# Mutating an antibody Fv against a GST N-terminal domain protein

The starting design was an antibody Fv set against a GST N-terminal domain-containing protein from the Parcubacteria group. Its heavy chain (HC) covered a helix and the following loop, while its light chain (LC) reached across neighbouring strands to an acidic helix. All structures and binding effects here came from computational prediction, not measurement.

Target: MLTLYLQPFCHYCERVLRFISEHELSVHTKDISREASVATELIALGGKRQVPYLIDETAGVSMYESADIIEYLKTHYVH

Starting design: VH: EVQLLESGPELVRLGASVKVSCKASGYTSEDDVTYWVKQSHGKSLEWIGYILPLSGKASYNQKFKGKATLTVDKSSSTAFMHLNSLTSEDSAVYYCARSLFEGYYSIAMAYWGQGTSVTVSS VL: DIVMTQAAPSVPVTPGESVSISCRSSKSFNRWERDPQLYWFLQRPGQSPQLLIYRVSNRFSGVPDRFSGSGSGTAFTLRISKVEAEDVGVYYCMQKQLRTPTFGGGTKLDVK

Structure prediction before any mutation:
């Protein structure tokens, strides 16, 4: 299961979302601007108040940085 | 700077329950996470779980699911850990620890309480 | 769960000497985790643990510069230069990756 933490008006988040849409990837999203508790959850998991942040729960892998997220998704989930 | 004061030592019977408190004073933040850690006599540290202050959501080490329940009272800046169905294996010192949020970074377990000794007797 | 191993349960040292304490993780931090959450704590006799190092190499506020951390992949080291008598205690490494923090078994620093 893939989960992406993001927020509105985030250029780097939009880059990731566009890649996900273009490759029809299945990714759950959590918007840190909707509830303060989602932002606190992100910080507890990743250690930074920063988006985008991806978790691949099955692989036990997580990362910040839109470029790294895109490379990871491309390598592991795009055929 | 944050100071964490835990409740005092507990001597409890087999099968009973205990509730440990952890009150924070000094600098605090909405993003600060409270961690709970067990240390059995002469042994290493073992993470029990953490609780997010805003949502009250807790995350647990699988070993402590069903044993420990974490809660928080935001108005008093106090976190709680409830241990149920106590056995001799639950005799230990229990610490709370608090994160420190600086800029965009969270430093886990930056500040620690003094520890609460729980002794389970027959 | 990621297992943290501190192979040496005890390390003898003479005041003024330098010492290194090792910690190994059962799983490598992947290349996308550019800032691994690897911590070092000191527990002095009869006291609570206290934070020394966070994120591999960053000294926490008030920690003397004789303490330094390093490492990558699965191998991490805490170095203490010019050991002082108050450095006695048990040193624990900890990883915090995703949801489950885990501690090493501890290394006791025996100051002669």
């Amino acid at each position: 299961m893939l989960t992406l933490y993001l927020q509105p008006f985030c250029h780097y988040c939009e880059r990731v979302l566009r890649f996900i849409s273009e490759h029809e990837l299945s990714v759950h999203t959590k918007d840190i601007s909707r509830e303060a508790s989602v932002a606190t959850e992100l910080i507890a998991l990743g250690g930074k108040r920063q988006v985008p942040y991806l978790i691949d729960e099955t692989a036990g892998v997580s990362m910040y940085e839109s470029a790294d997220i895109i490379e990871y998704l491309k390598t592991h989930y795009v055929h | 700077e944050v100071q964490l004061l835990e409740s005092g030592p507990e001597l409890v019977r087999l099968g009973a329950s205990v509730k440990v408190s952890c009150k924070a004073s000094g600098y605090t933040s909405e993003d600060d996470v409270t961690y709970w850690v067990k240390q059995s006599h002469g042994k290493s540290l073992e993470w029990i779980g953490y609780i997010l202050p805003l949502s009250g959501k807790a995350s647990y080490n699988q070993k402590f699911k069903g044993k420990a329940t974490l809660t928080v009272d935001k108005s008093s800046s106090t976190a709680f850990m409830h241990l149920n169905s106590l056995t001799s294996e639950d005799s230990a010192v229990y610490y709370c620890a608090r994160s420190l949020f600086e800029g965009y970074y969270s430093i886990a377990m930056a500040y620690w309480g003094q520890g609460t000794s729980v002794t389970v007797s027959s | 769960d990621i297992v943290m191993t501190q192979a040496a349960p005890s390390v003898p040292v003479t005041p003024g000497e330098s010492v290194s304490i090792s910690c190994r993780s059962s799983k490598s931090f992947n290349r996308w985790e550019r800032d691994p959450q690897l911590y070092w704590f000191l527990q002095r006799p009869g006291q609570s643990p206290q934070l020394l190092i966070y994120r591999v190499s960053n000294r926490f506020s008030g920690v003397p510069d004789r303490f330094s951390g390093s490492g990558s992949g699965t191998a991490f080291t805490l170095r203490i230069s010019k050991v002082e008598a108050e450095d006695v205690g048990v040193y624990y490494c900890m990883q915090k990756q995703l949801r489950t923090p885990t501690f090493g078994g501890g290394t006791k620093l025996d100051v002669k």

Numbering is sequential along each chain, and binder residues are marked HC or LC. Each candidate was compared with the parent sequence, meaning the best design up to that point.

## The central helix and the strands

HC L52->H replaced a leucine lying against target T40 and E41. After this mutation, the binder showed a predicted loss in affinity relative to the parent sequence. It could not be placed reliably, so a preference for aliphatic packing here is only an inference.

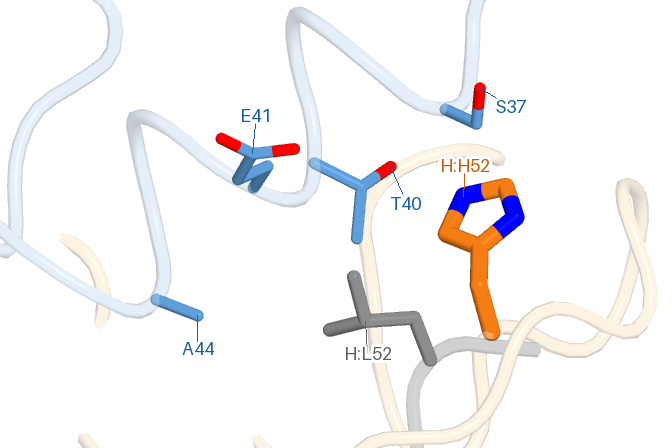
HC L52->H near target S37, T40, E41 and A44, with the old side chain gray, the new one orange and target residues blue. Only one of the repeated predictions is pictured each time, with dashes for its possible hydrogen bonds; the text counts only contacts that most of the models share.

LC L98->G removed a side chain nestled against target I55, G60 and S62. Predicted affinity turned out lower. No dependable pose emerged, but glycine would presumably leave this partly hydrophobic patch uncovered.

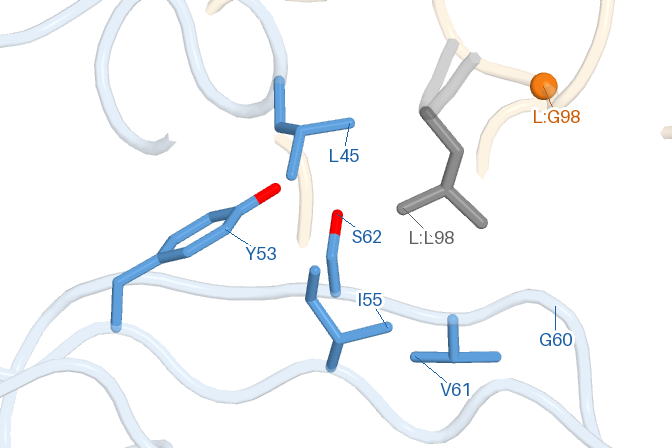
LC L98->G, overlaid near target L45, Y53, I55 and G60 to S62.

LC N30->K/K96->Y/L98->S changed that leucine again, along with an asparagine grazing target V61 and S62 and a lysine hydrogen-bonded to the backbone of target A44. Carrying these, the Fv was modelled as a far weaker binder. Its placement was uncertain, though losing both packing and a hydrogen bond is a plausible cause.

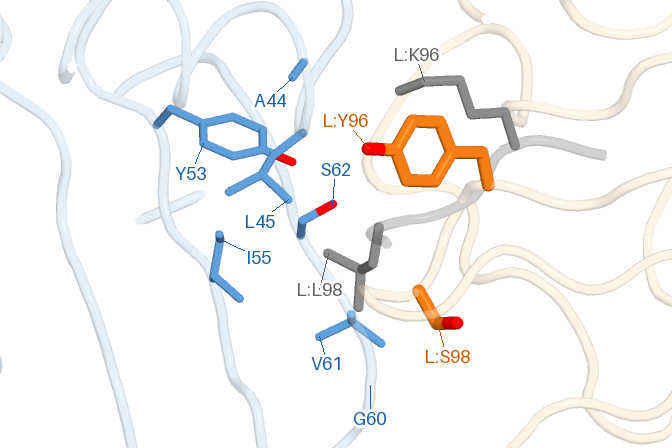
LC K96->Y/L98->S near target A44, L45, I55 and G60.

LC N30->S/W32->Y altered the same asparagine and a tryptophan resting on target M63, D68, Y72 and H76. The candidate showed a predicted gain in affinity and became the parent sequence. LC Y32 kept those contacts except target H76, and LC S30 just brushed target V61. The smaller ring may fit this surface better, but either mutation could be responsible.

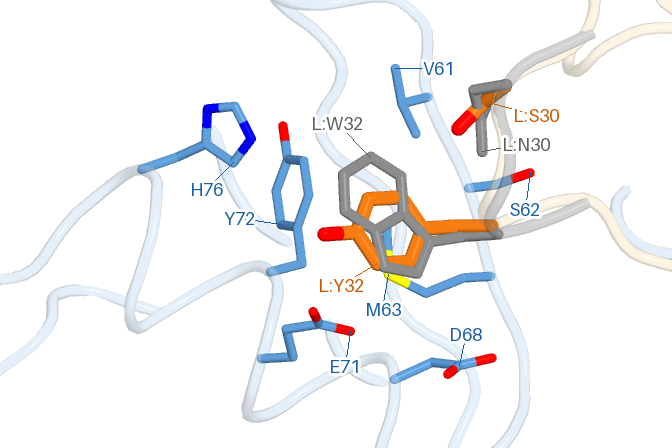
LC N30->S/W32->Y near target V61, M63, D68, Y72 and H76.

LC L98->I swapped the leucine, now against target I55 and G60, for its isomer. Computed affinity came out far lower, with no trustworthy pose. Isoleucine is similarly hydrophobic but branches closer to the backbone, which suggests that this site is sensitive to shape.

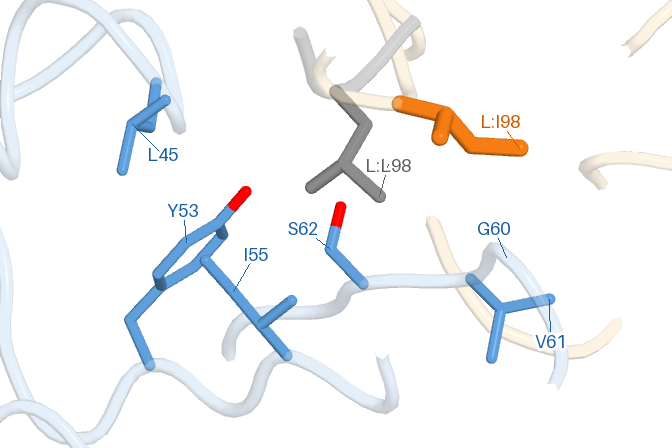
LC L98->I near target L45, I55, G60 and S62.

LC Y32->F/D35->N/L98->Y changed the tyrosine on target M63, D68 and Y72, an aspartate salt-bridged to target K48, and the same leucine. This Fv was predicted to be a much weaker binder. Its contacts were unresolved, but the lost charge or a bulky ring at LC 98 could each have contributed.

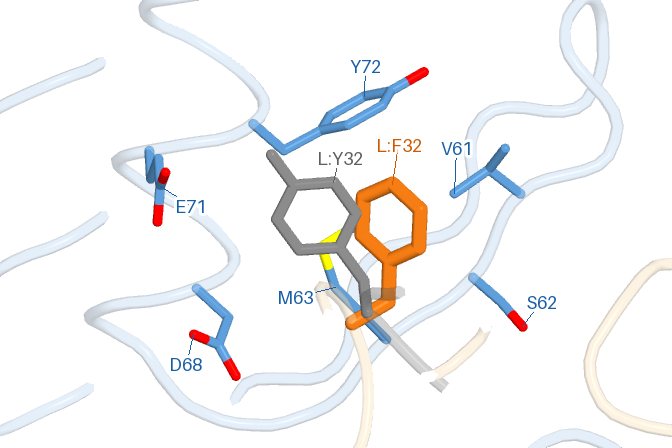
LC Y32->F near target M63, D68, E71 and Y72.

## The basic loop and the acidic patches

HC L52->K/Y104->Q replaced the leucine against target E41 and a tyrosine whose backbone hydrogen-bonded to that of target R49. A large predicted loss in affinity followed. HC Q104 kept the bond and leaned on target R49, but HC K52 hardly reached target E41. The salt bridge from HC K57 to that glutamate vanished, as did HC L54 packing on target A36, so the lysine may have unsettled its loop.

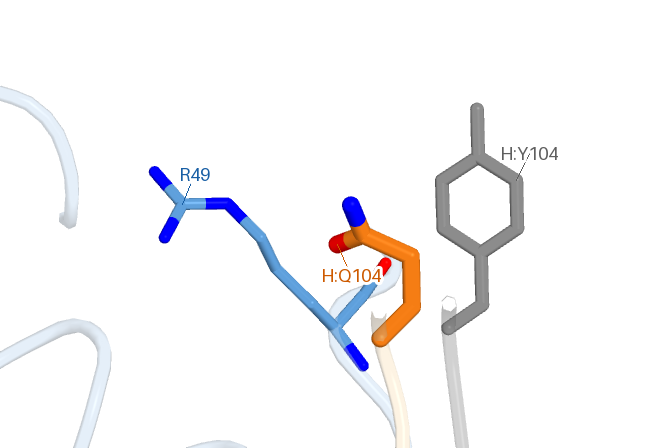
HC Y104->Q beside target R49.

HC Y104->T changed only that tyrosine, backbone-bonded to target R49. Predicted affinity turned out higher, and the mutation was carried forward. HC T104 lost the bond and merely skimmed target G47 and K48, while LC R99 gained a hydrogen bond to the backbone of target E57. The local contacts do not explain the gain, but the ring appeared dispensable.

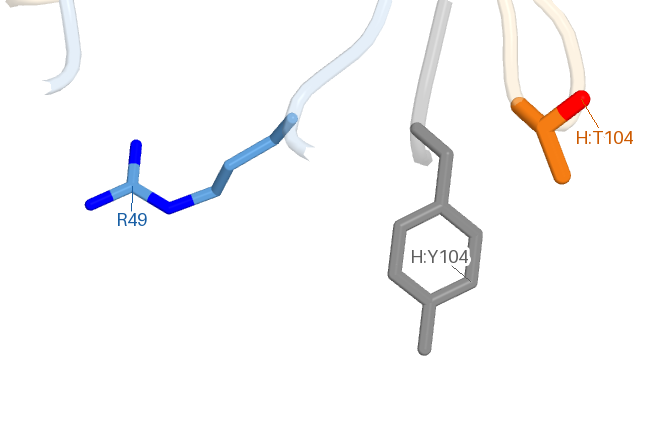
HC Y104->T beside target R49.

LC R34->Y removed an arginine salt-bridged to target D68. Carrying it, the Fv was modelled as a far weaker binder than the parent sequence. The tyrosine found no stable partner and the pose shifted, separating HC L52 from target T40 and breaking the LC R99 bond to target E57. The charge pair probably helped to orient the whole Fv.

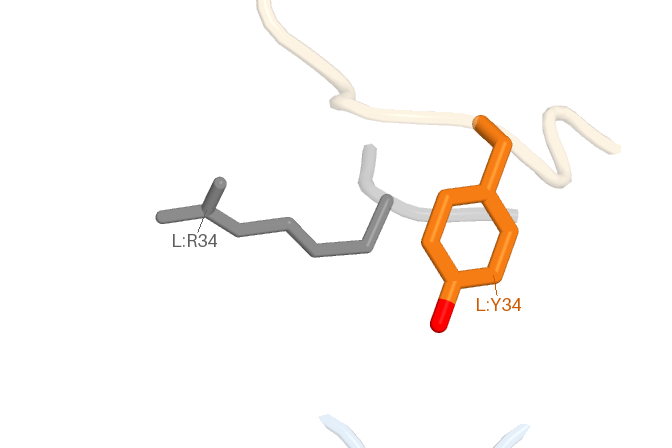
LC R34->Y in an overlay, with no target residue near enough to draw.

LC R31->H/Y32->Q/R55->L replaced an arginine paired with target E71, the tyrosine on target M63, D68 and Y72, and an arginine grazing target G46 and G47. The candidate showed a large computed drop in affinity. LC H31 and LC L55 made no lasting contacts and LC Q32 only faint ones, although HC Y105 gained packing on target G47. Losing the salt bridge and ring together was probably costly.

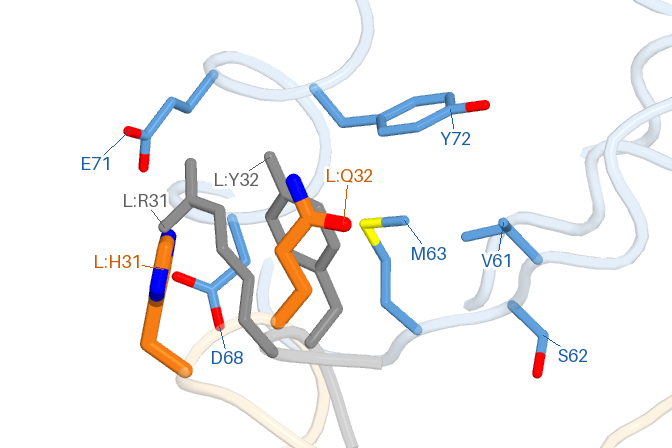
LC R31->H/Y32->Q near target M63, D68, E71 and Y72.

LC S30->T/R99->K altered the serine brushing target V61 and the arginine bonded to the backbone of target E57. Modelled affinity came out lower. LC T30 behaved like the serine, but LC K99 lost the bond and LC L98 left target I55, while new contacts formed elsewhere. Lysine may lack the reach and hydrogen-bonding geometry of arginine here.

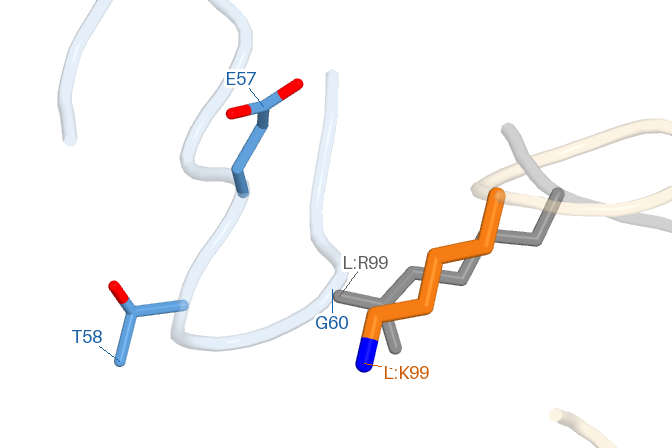
LC R99->K near target E57, T58 and G60.

HC T34->M/F101->L/Y105->N changed a threonine with no consistent target contact, a phenylalanine on target I43 and a tyrosine on target K48. This Fv was predicted to be a stronger binder and became the parent sequence. HC L101 packed against both target I43 and R49, HC N105 grazed target G47 and K48, and HC M34 stayed out of contact. HC T104 and LC R55 gained hydrogen bonds to the backbones of target R49 and G47, respectively. Smaller side chains may have let the target loop settle closer, though no mutation was tested separately.

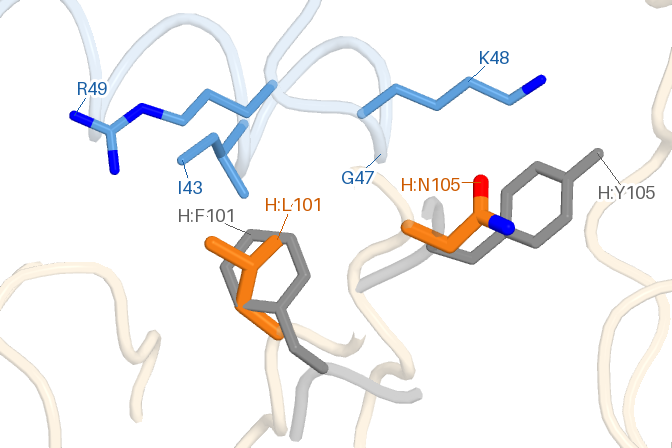
HC F101->L/Y105->N near target I43, G47, K48 and R49.

LC R99->L replaced the arginine bonded to the backbone of target E57. Afterwards the binder showed a large predicted loss in affinity. Leucine made no steady contact, and packing was lost between LC L98 and target L45 and between HC L101 and target I43. As with lysine, the missing hydrogen bond may have loosened nearby packing.

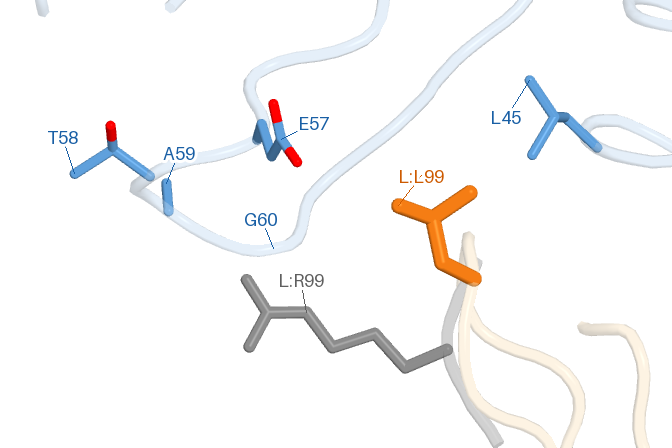
LC R99->L near target L45 and E57 to G60.

HC S106->G trimmed a serine that both rested on target G47 and shared a backbone hydrogen bond with it. Computed affinity turned out lower. The bond survived, but the packing went, along with some more distant contacts, including the LC R99 bond. Glycine's flexibility may have added to the cost of losing the side chain.

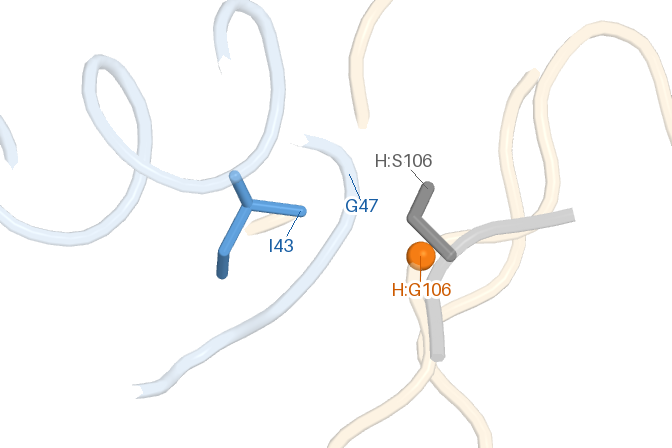
HC S106->G near target I43 and G47.

## Across the helices and strands

HC K57->R with LC Y32->P/R55->Y changed a lysine paired with target E41 near target K30, the tyrosine on target M63, D68 and Y72, and an arginine contacting target G47 and K48. The Fv was modelled as a far weaker binder. HC R57 kept the salt bridge and LC Y55 the bond to target G47, but LC P32 only grazed target D68, and LC R31 lost its pairing with target E71. Proline, which removes the aromatic ring and constrains the backbone, is the likeliest cause.

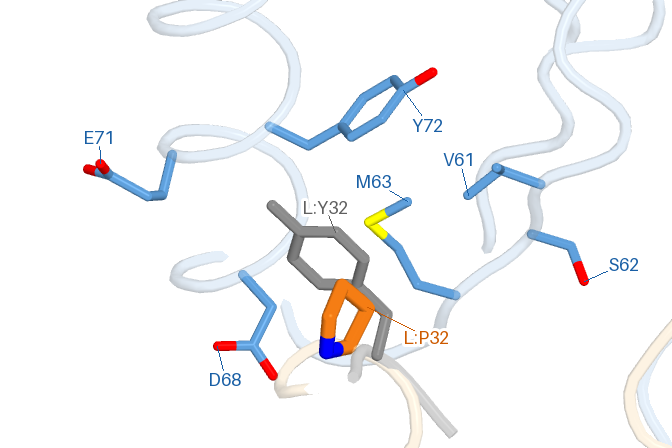
LC Y32->P near target M63, D68, E71 and Y72.

HC L54->I with LC D35->S/R55->H altered a leucine on target A36 and S37, the aspartate paired with target K48, and the arginine bonded to target G47. The candidate showed a predicted loss in affinity. HC I54 kept its contacts and added target T40, whereas LC S35 scarcely reached target K48 and LC H55 disengaged. The lost polar interactions probably outweighed the extra packing.

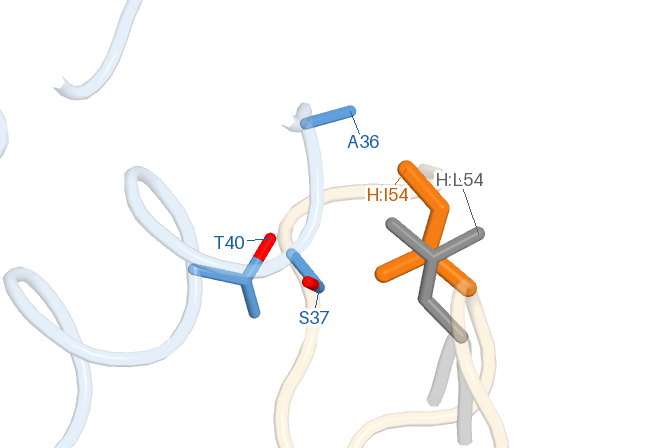
HC L54->I near target A36, S37 and T40.

HC L52->E with LC R31->K/Q37->L replaced the leucine on target T40 and E41, the arginine paired with target E71, and a glutamine skimming target G46 and G47. Predicted affinity came out far lower. HC E52 lay against target S37 and T40, and LC L37 against the two glycines, but LC K31 formed no salt bridge and LC R55 lost its hydrogen bond. Those losses, or placing an acid near target E41, could explain the result.

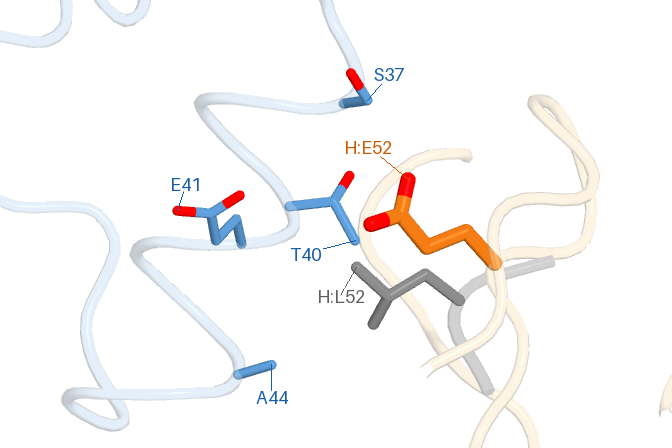
HC L52->E near target S37, T40, E41 and A44.

LC L98->G came up again, with the leucine now touching target L45, I55, G60 and S62. Carrying it, the Fv was predicted to be a weaker binder than the parent sequence. Glycine held no contact, HC L101 left target I43, and LC R55 lost its bond to target G47. New hydrogen bonds from LC K27 to the backbones of target A59 and G60 apparently could not compensate.

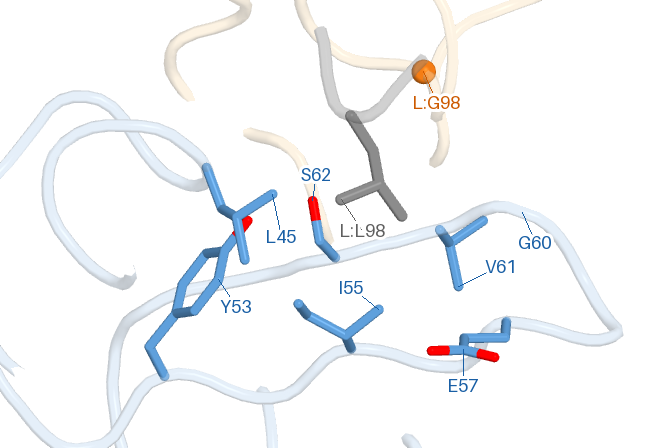
LC L98->G near target L45, I55, G60 and S62.

## What this target wants from a binder

The best design carried HC T34->M/F101->L/Y104->T/Y105->N and LC N30->S/W32->Y, and was predicted to bind far better than the start, with a confidently modelled interface.

Final design: VH: EVQLLESGPELVRLGASVKVSCKASGYTSEDDVMYWVKQSHGKSLEWIGYILPLSGKASYNQKFKGKATLTVDKSSSTAFMHLNSLTSEDSAVYYCARSLLEGTNSIAMAYWGQGTSVTVSS VL: DIVMTQAAPSVPVTPGESVSISCRSSKSFSRYERDPQLYWFLQRPGQSPQLLIYRVSNRFSGVPDRFSGSGSGTAFTLRISKVEAEDVGVYYCMQKQLRTPTFGGGTKLDVK

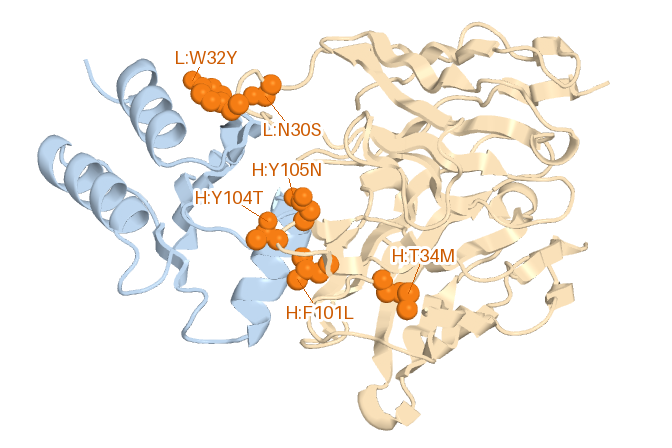
The final complex, with the target pale blue, the binder pale orange and side chains that differ from the start as orange spheres.

The predictions favored leucine at LC 98, against target L45, I55, G60 and S62, and at HC 52, against target T40 and E41. On the acidic patches they favored arginine at LC 34 for target D68 and at LC 99 for the backbone of target E57. Combined mutations also pointed, less directly, to LC R31 for target E71, LC D35 for target K48, and an aromatic ring at LC 32 over target M63 and Y72.

Along target G47 to R49, the predictions favored backbone hydrogen bonds and modest side chains: threonine at HC 104, serine at HC 106 and, as part of a group, leucine at HC 101 and asparagine at HC 105. They disfavored glycine at packing positions and candidates with histidine or a charge at HC 52. Even conservative swaps deserve caution, since isoleucine at LC 98 and both candidates that traded an interface arginine for lysine were predicted to bind more weakly.